A nanobody against a YkgJ family cysteine cluster protein: how substitutions changed predicted binding

Trp85 is the most distinctive residue of this site: a broad aromatic side chain on a loop of the target, a YkgJ family cysteine cluster protein from Armatimonas sp. Around it lie greasy patches formed by the target's Met48, Phe51, Phe91, Phe121 and Leu127, broken up by the positive charges of Arg46, Arg94 and Arg96. The binder is a nanobody, a single antibody domain that reaches its target mainly through three loops, CDR1, CDR2 and CDR3. Residues are numbered sequentially along each chain.

Target sequence: MAEPLRIIGETTEPQQSWTRFLERRSALEAEMLLEVCNGCDHCGTRCMAGFGVTQPEWEAVQAFLAEQPVTELERIEAQEKEVAWPGADEFDARVRYCRFRDMEKNRCSIYPVRPTICRLFGHTQWLPCPIEAVSSYPDSAATLWNAYRTEKRKPWEEWQEEENNGYMSNA

Starting binder sequence: EVQLVESGGGLVQAGGSLRLFCAASGFNFGIHIMAWLRQAPGKRREWVALIYMFGDADYADSVKDRFTISRDNAKNTVSLQMNSLKPEDTAIYFCARIDLLEDPLWGQGTQVTVSS

Predicted structure:
Amino acid sequence: MAEPLRIIGETTEPQQSWTRFLERRSALEAEMLLEVCNGCDHCGTRCMAGFGVTQPEWEAVQAFLAEQPVTELERIEAQEKEVAWPGADEFDARVRYCRFRDMEKNRCSIYPVRPTICRLFGHTQWLPCPIEAVSSYPDSAATLWNAYRTEKRKPWEEWQEEENNGYMSNA
Amino acid sequence: EVQLVESGGGLVQAGGSLRLFCAASGFNFGIHIMAWLRQAPGKRREWVALIYMFGDADYADSVKDRFTISRDNAKNTVSLQMNSLKPEDTAIYFCARIDLLEDPLWGQGTQVTVSS
């Protein structure tokens, strides 16, 4: 059995689940050796769509975006994120990059507030550094990933739709 | 040794259904994007569906709402449920491993023939 035991919070109310996740995340992140990245912010080179984020992560991103110049937000939003698959442009194959990937700079435009999943690349045995900048890494984030994968997560677009419809929590 | 082996192809009447399977071995399946492509006679290969590592999926417009891609990370398999099949779906279907930094890997393909 490779997964950790299921935590009681998976069967409890959503508020309790978030509280338990935040406690686990904070403790597990303190064990990560983030200095091996040495200030690198190039994870955005391979940043793709197809993942969900938790509600607190969505809220942190919204707060960060509120502090950014409107012209930068518009520049990033206007960029086409669905592109021909690299190395396969002779096929009609397309992949979708993350909505916050700066397609001109090949960087994450929300790097300081990256969701947990984005912080794990290069710090677990199962999620190698996307640009191979970290060649040696203790597997200190594996339990964080196992806990995080059980949390309720939704794509960026789904959180935005809920916010527009007034369904998101105001807490 | 890295391998992708497709199965489940065959002959089916228009309106029918087929389920394709792809068995993967020799790599860490659970962290890769997997896809189905197809090649009809005389045409270029085209993208059909892909599934991101965490289960989100995208579909080509021509198969949207008729095809469903899914994956089973415990069995290292990806599958394609094809419903409401049309003669224009006739093709060799290829399973592929997609990576944004490496060239695609795909198998030998499985033939799907949809008769009128």

In the starting model, the binder's Ile98 and Pro104 in CDR3 lay against the target's Trp85. Tyr52, Phe54, Asp56 and Asp58 in CDR2 covered the stretch from Met48 to Phe51 and reached Arg96, while Ile31 in CDR1 sat against Trp126, Leu127 and Pro128. Nothing here was measured in a laboratory: the structures are computed, and each effect was called from a structure prediction model's own score for the interface. Each variant was built on the current lead, which at first was the starting design.

The first variant put valine in place of Phe54, in CDR2. Predicted binding was unchanged, so the current lead stayed. Phenylalanine had packed against the target's Phe51 and Ile117, and valine touched the same two residues. Both side chains are hydrophobic, which probably let the smaller one serve in this greasy pocket.

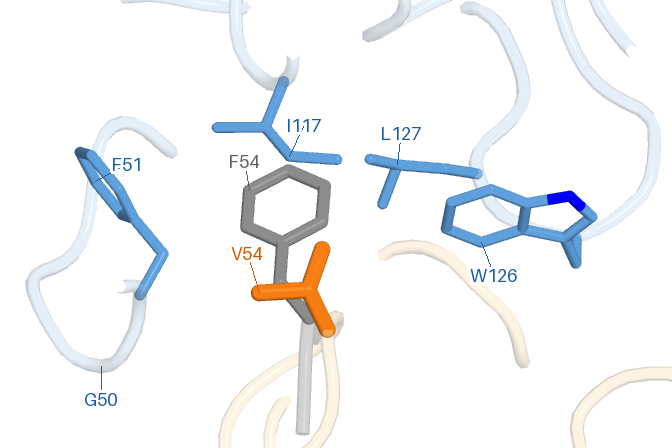
Valine in place of Phe54, with the old side chain in gray, the new one in orange and the target's Gly50, Phe51, Ile117, Trp126 and Leu127 in blue. These views use one predicted model apiece and draw its polar contacts as dashes; the text follows the consensus of the predictions, so the two can differ.

Next came glycine in place of Leu101, in CDR3. It was predicted to bind about as well as the current lead, which was kept. The leucine had packed on the target's Arg46; glycine, with no side chain, made only a marginal contact with Pro86. The lost contact was probably worth little.

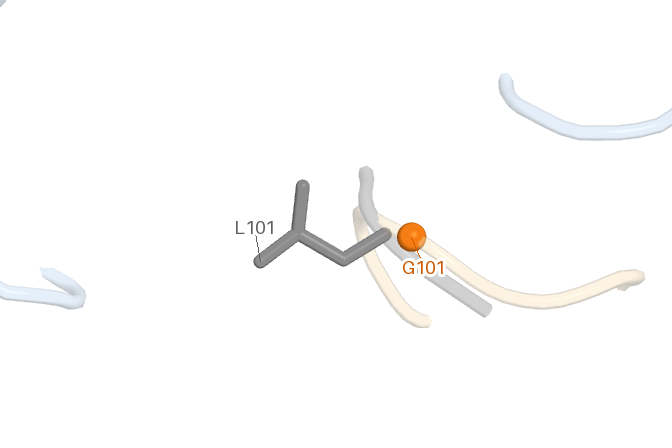
Glycine in place of Leu101, where no target residue is close enough to be drawn.

Another variant combined serine in place of Asn28, in CDR1, with phenylalanine in place of Leu100, in CDR3. Together they left predicted binding level, and neither was carried forward. Position 28 stayed at the fringe of the target, brushing Trp126 before and Pro128 after. Phe100 kept Leu100's contacts with the target's Met48 and Pro86, gave up Arg46 and added Val95, an exchange of one hydrophobic side chain for another.

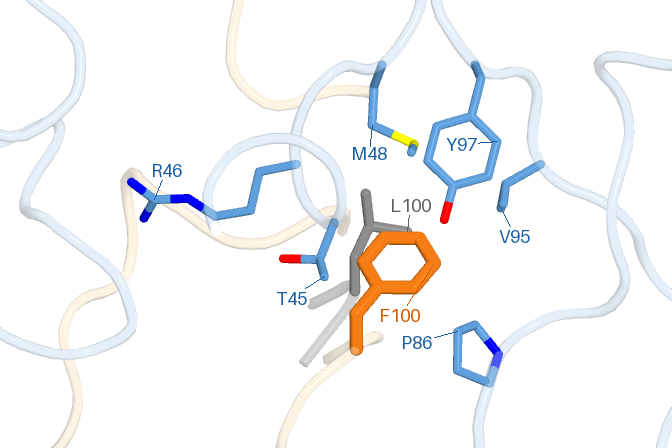
Phenylalanine in place of Leu100, near the target's Thr45, Arg46, Met48, Pro86, Val95 and Tyr97.

Two CDR2 substitutions followed: arginine in place of Leu50 and proline in place of Asp56. This variant was a poorer predicted binder, and the current lead stood. Leu50 had lightly touched the target's Arg94 and Val95, and Asp56 had packed on Gly50; neither new side chain was placed with confidence. Bringing a positive charge towards Arg94 may have been unfavorable, but the pair cannot be separated.

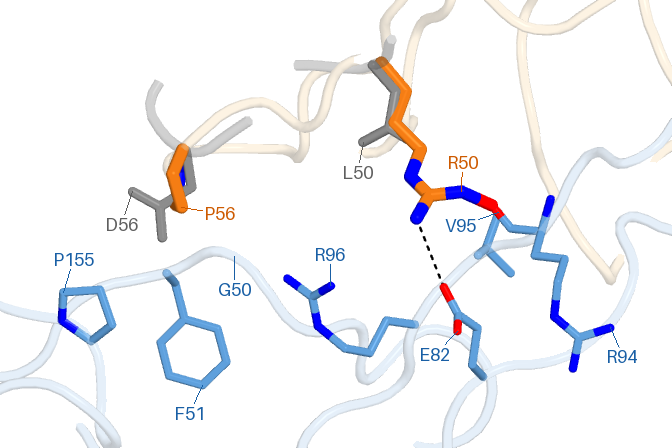
Arginine in place of Leu50 and proline in place of Asp56, near the target's Gly50, Phe51, Glu82, Arg94, Val95, Arg96 and Pro155.

Tyrosine in place of Leu50 was then paired with serine in place of Asp99, in CDR3. The pair was predicted to weaken binding and was dropped. Asp99 had formed a salt bridge with the target's Arg46, which uncharged serine cannot do. That loss may have contributed, though both new side chains were modelled without confidence and the larger Tyr50 could equally be to blame.

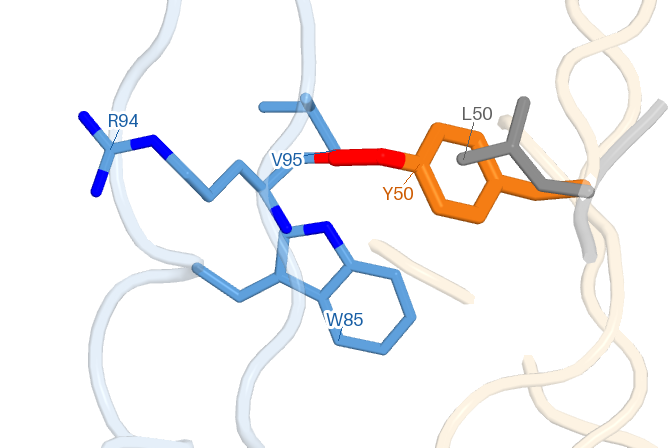
Tyrosine in place of Leu50, near the target's Trp85, Arg94 and Val95.

Glycine in place of Asn28 was tried with tyrosine in place of Phe54. Predicted binding did not move, and the current lead remained. Gly28 had no lasting contact with the target, where Asn28 had only grazed Trp126. Tyr54 packed on the target's Phe51 and Ile117 just as Phe54 had, presumably because it too is a large aromatic.

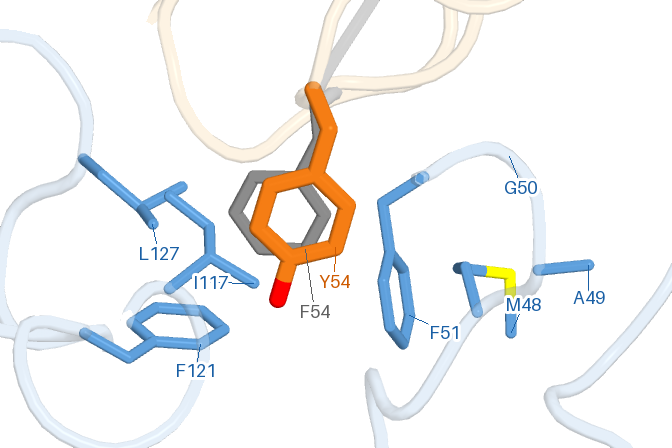
Tyrosine in place of Phe54, near the target's Met48, Ala49, Gly50, Phe51, Ile117, Phe121 and Leu127.

Lysine in place of Asn28 was tested alone. Predicted binding was improved, and this variant became the current lead. Where asparagine had barely reached Trp126, lysine packed on the target's Pro128 and Glu132 and formed a salt bridge with Glu132. The likely reason is the pairing of opposite charges, which neither serine nor glycine could offer at this position.

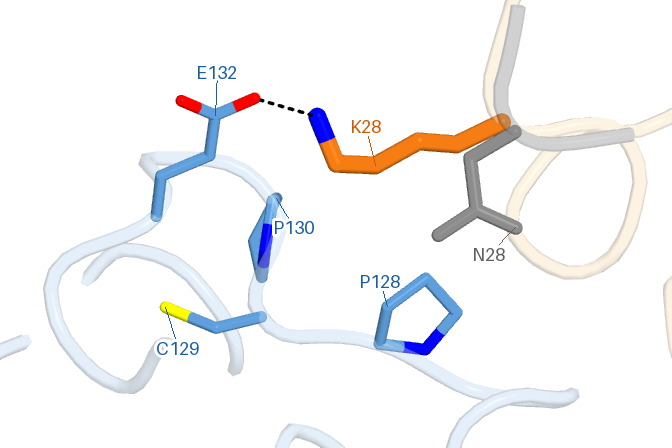
Lysine in place of Asn28, near the target's Pro128, Cys129, Pro130 and Glu132.

On that background, valine in place of Ile98, in CDR3, was predicted to bind no better and no worse, so it was not kept. Both side chains packed on the target's Trp85. They are similar in character, and the shorter one seems to have been enough.

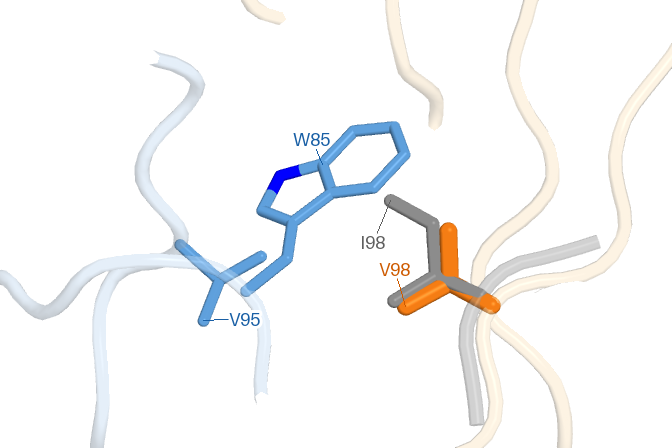
Valine in place of Ile98, near the target's Trp85 and Val95.

The following variant carried tyrosine in place of His32, in CDR1, and lysine in place of Leu101. It was a better predicted binder and took over as the current lead. His32 had no steady contact with the target, and Tyr32 only skimmed Arg46. Leu101 had lightly touched Thr45 and Arg46, while Lys101 packed on Thr45. These modest changes do not clearly explain the gain, and credit cannot be divided between the two.

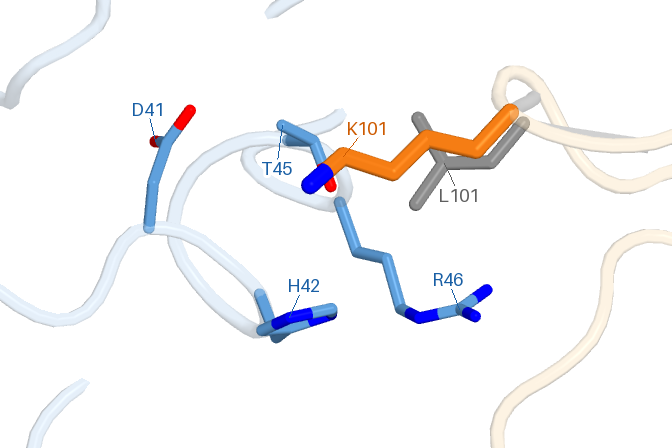
Lysine in place of Leu101, near the target's Asp41, His42, Thr45 and Arg46.

Asparagine in place of Asp58, in CDR2, was joined to serine in place of Asp99. Predicted binding was reduced, and the current lead held. Asp58 had bridged to the target's Arg96 and Asp99 to Arg46; Asn58 had no steady contact, and Ser99 just met Pro86. Removing two negative charges that faced arginines probably hurt, but how much each mattered is unknown.

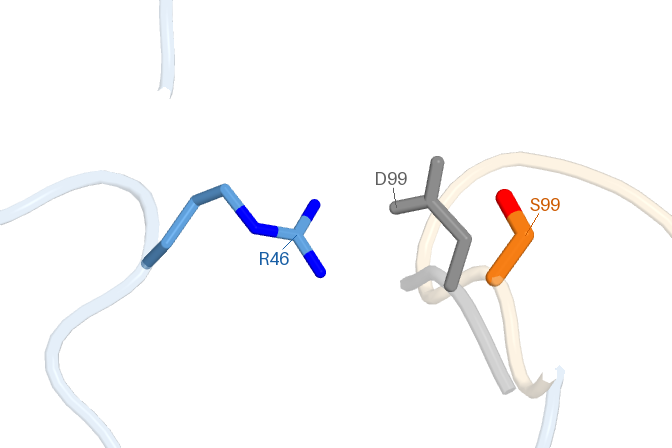
Serine in place of Asp99, near the target's Arg46.

Glutamine in place of Tyr32 came with leucine in place of Pro104, in CDR3. The result was predicted binding on a par with the current lead, which was retained. Gln32 lost the slight touch on the target's Arg46. Leu104 held on to Trp85 and added Phe91, as a hydrophobic side chain might be expected to do.

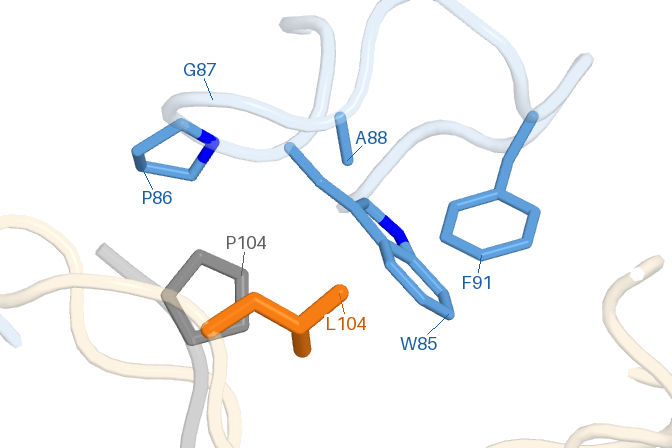
Leucine in place of Pro104, near the target's Trp85, Pro86, Gly87, Ala88 and Phe91.

Phenylalanine was then placed at two positions, in place of Ile31 and in place of Asp99. This was a poorer predicted binder, so neither substitution was kept. Ile31 had packed on the target's Phe121, Leu127, Pro128 and Pro130; Phe31 kept only Leu127 and Pro130 and moved onto Arg46. Phe99 also packed on Arg46 but could not replace the salt bridge made by Asp99. Either change could account for the drop.

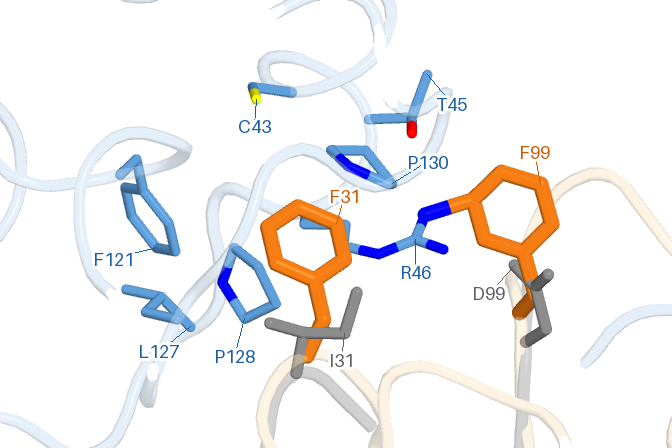
Phenylalanine in place of Ile31 and of Asp99, near the target's Cys43, Thr45, Arg46, Phe121, Leu127, Pro128 and Pro130.

Glycine in place of Asp56 was combined with valine in place of Ile98. The two together were predicted to strengthen binding and became part of the current lead. Asp56 had packed on the target's Gly50 and bridged to Arg96; Gly56 instead made a backbone-to-backbone hydrogen bond with Gly50. Val98 stayed on Trp85. Because that valine had made no difference alone on an earlier lead, Gly56 is the likelier source of the gain, though it was not tested by itself. The gain came even though the model no longer showed the bridge between Asp99 and Arg46.

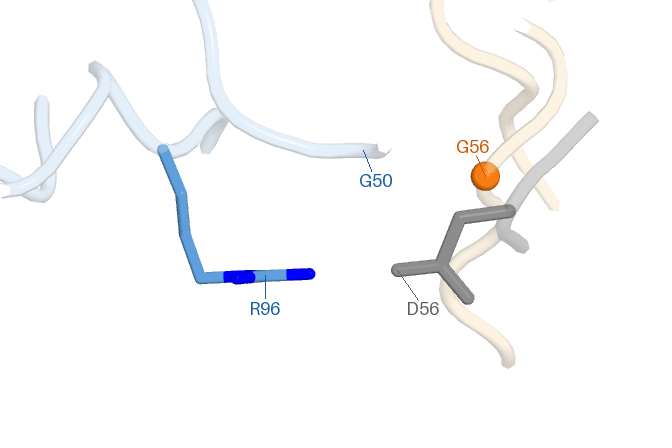
Glycine in place of Asp56, near the target's Gly50 and Arg96.

Leucine in place of Gly56 was paired with tryptophan in place of Pro104. Predicted binding was weaker, and the current lead was unchanged. Leu56 packed on the target's Gly50 but lost the backbone hydrogen bond, and the salt bridge between Asp58 and Arg96 disappeared too. Trp104 actually gained contacts, with Ala88, Phe91 and the backbone of Pro86, so more contact did not mean a better prediction. Bulk at position 56 is a plausible cause, not a proven one.

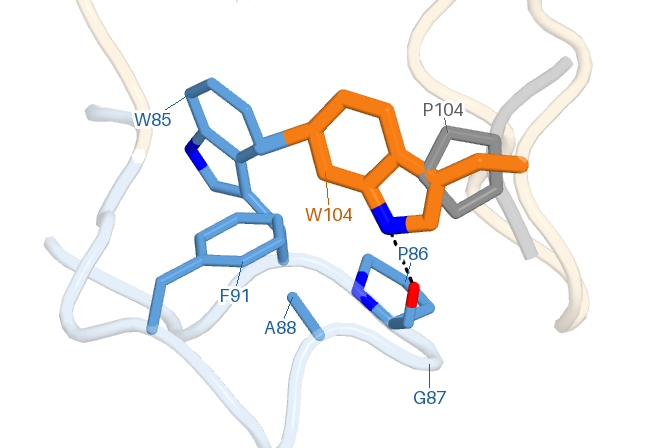
Tryptophan in place of Pro104, near the target's Trp85, Pro86, Gly87, Ala88 and Phe91.

Serine in place of Ile31 was tried on its own. It matched the current lead in predicted binding and was not adopted. Ile31 had touched the target's Phe121, Leu127, Pro128 and Pro130; Ser31 kept Pro130 and hydrogen-bonded to the backbone of Pro128. That polar contact may have made up for the lost hydrophobic ones.

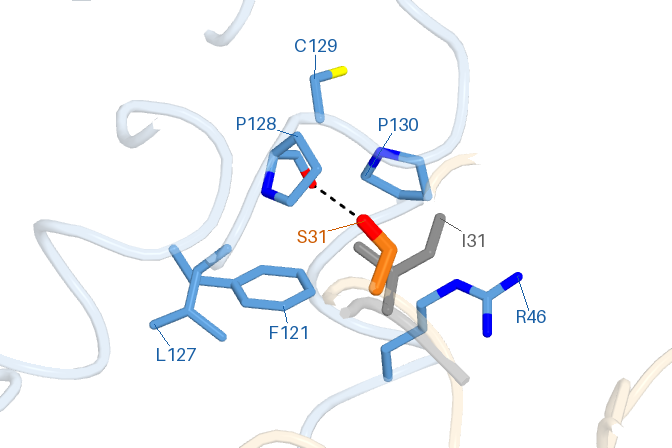
Serine in place of Ile31, near the target's Arg46, Phe121, Leu127, Pro128, Cys129 and Pro130.

Alanine in place of Gly30, in CDR1, was combined with phenylalanine in place of Tyr52, in CDR2. This was a far poorer predicted binder, and the current lead stayed. Ala30 grazed much the same target residues as Gly30. Tyr52 had packed on the target's Met48, Ala49 and Gly50 and hydrogen-bonded to the backbone of Arg96; Phe52 packed on Met48 and Val95 without that bond. Phenylalanine lacks tyrosine's hydroxyl, so the lost bond is the likely reason, although the substitutions were not separated.

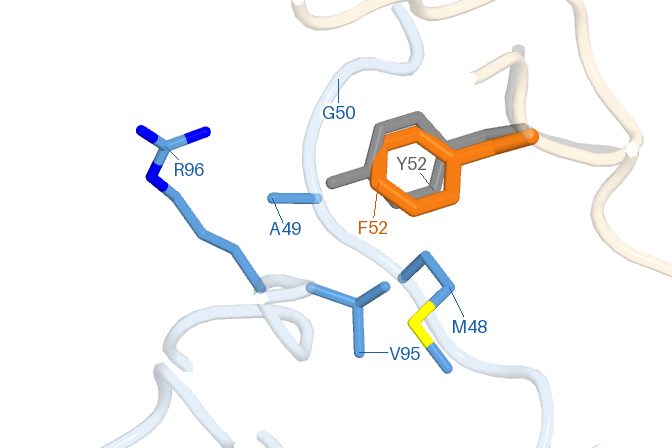
Phenylalanine in place of Tyr52, near the target's Met48, Ala49, Gly50, Val95 and Arg96.

Isoleucine in place of Gly30 was tested with leucine in place of Ile33, also in CDR1. Predicted binding was unchanged, and so was the current lead. Ile30 packed on the target's Pro128. Leu33 kept Val95 but let go of Met48, a small shift between two hydrophobic side chains of the same size.

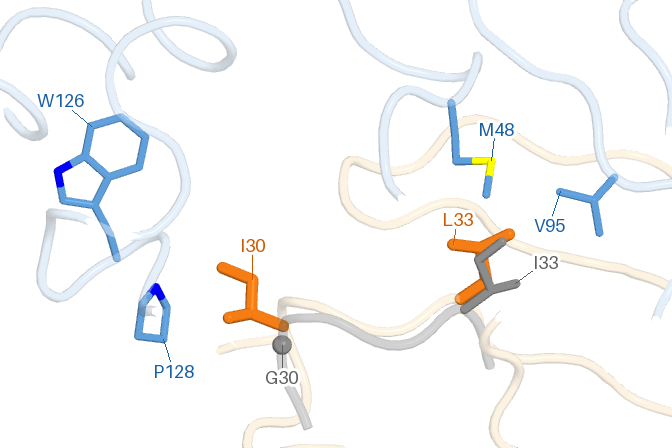
Leucine in place of Ile33 and isoleucine in place of Gly30, near the target's Met48, Val95, Trp126 and Pro128.

Serine in place of Ile31 returned, now with alanine in place of Pro104. The pair was predicted to bind as well as the current lead, without displacing it. Ser31 again hydrogen-bonded to the backbone of the target's Pro128 and packed on Pro130. Ala104 still packed on Trp85 and added a backbone-to-backbone hydrogen bond with Pro86, which may have offset its smaller size.

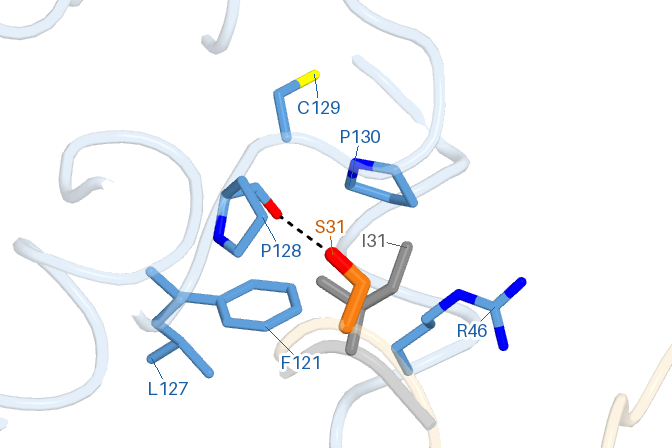
Serine in place of Ile31, near the target's Arg46, Phe121, Leu127, Pro128, Cys129 and Pro130.

The best design overall was therefore the lead set by Gly56 and Val98, which also carried Lys28, Tyr32 and Lys101. It is a far better predicted binder than the starting design, though its modelled interface is only moderately confident.

Final binder sequence: EVQLVESGGGLVQAGGSLRLFCAASGFKFGIYIMAWLRQAPGKRREWVALIYMFGGADYADSVKDRFTISRDNAKNTVSLQMNSLKPEDTAIYFCARVDLKEDPLWGQGTQVTVSS

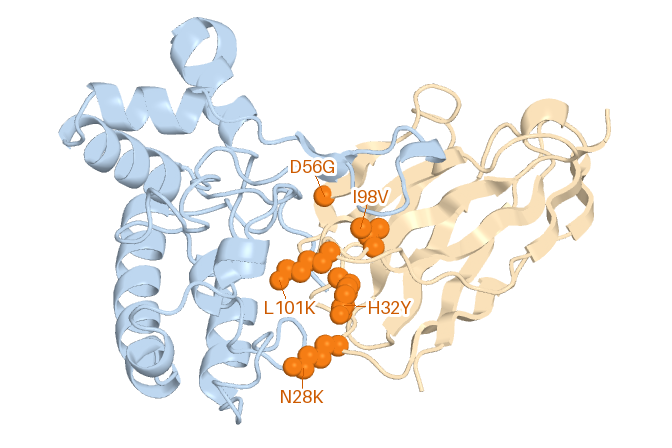
The whole final complex, with the target in pale blue, the binder in pale orange and the side chains that differ from the start as orange spheres.

For this target, the predictions favor a lysine at binder position 28, where it can meet the target's Glu132; this is the clearest lesson, since lysine was tested alone and serine and glycine brought no gain. They also favor keeping Tyr52, which combines packing on Met48 with a hydrogen bond to the backbone of Arg96. At position 56 they lean towards glycine, close against the target's Gly50, and away from proline or leucine, although each was tested with a partner. Asp58 is best kept facing Arg96.

Asp99 deserves more caution. All three variants that replaced it were predicted to be worse, always alongside another substitution, yet the final model lacks its salt bridge with Arg46. Keeping the aspartate is the safer choice, even if its role is unclear.

Around Trp85, position 98 needs only a modest hydrophobic side chain, and position 104 accepted leucine or alanine as well as proline, while tryptophan appeared only in a weakened pair. Position 54 tolerated valine, phenylalanine and tyrosine against Phe51 and Ile117. Position 31 accepted isoleucine or serine; phenylalanine there is doubtful. Lys101 and Tyr32 came in together with a gain that the contacts do not explain, so they are worth keeping but not worth a rule. What the predictions advise against is losing the polar contacts with Arg96, putting arginine or tyrosine at position 50, and adding bulk merely to touch more of the target.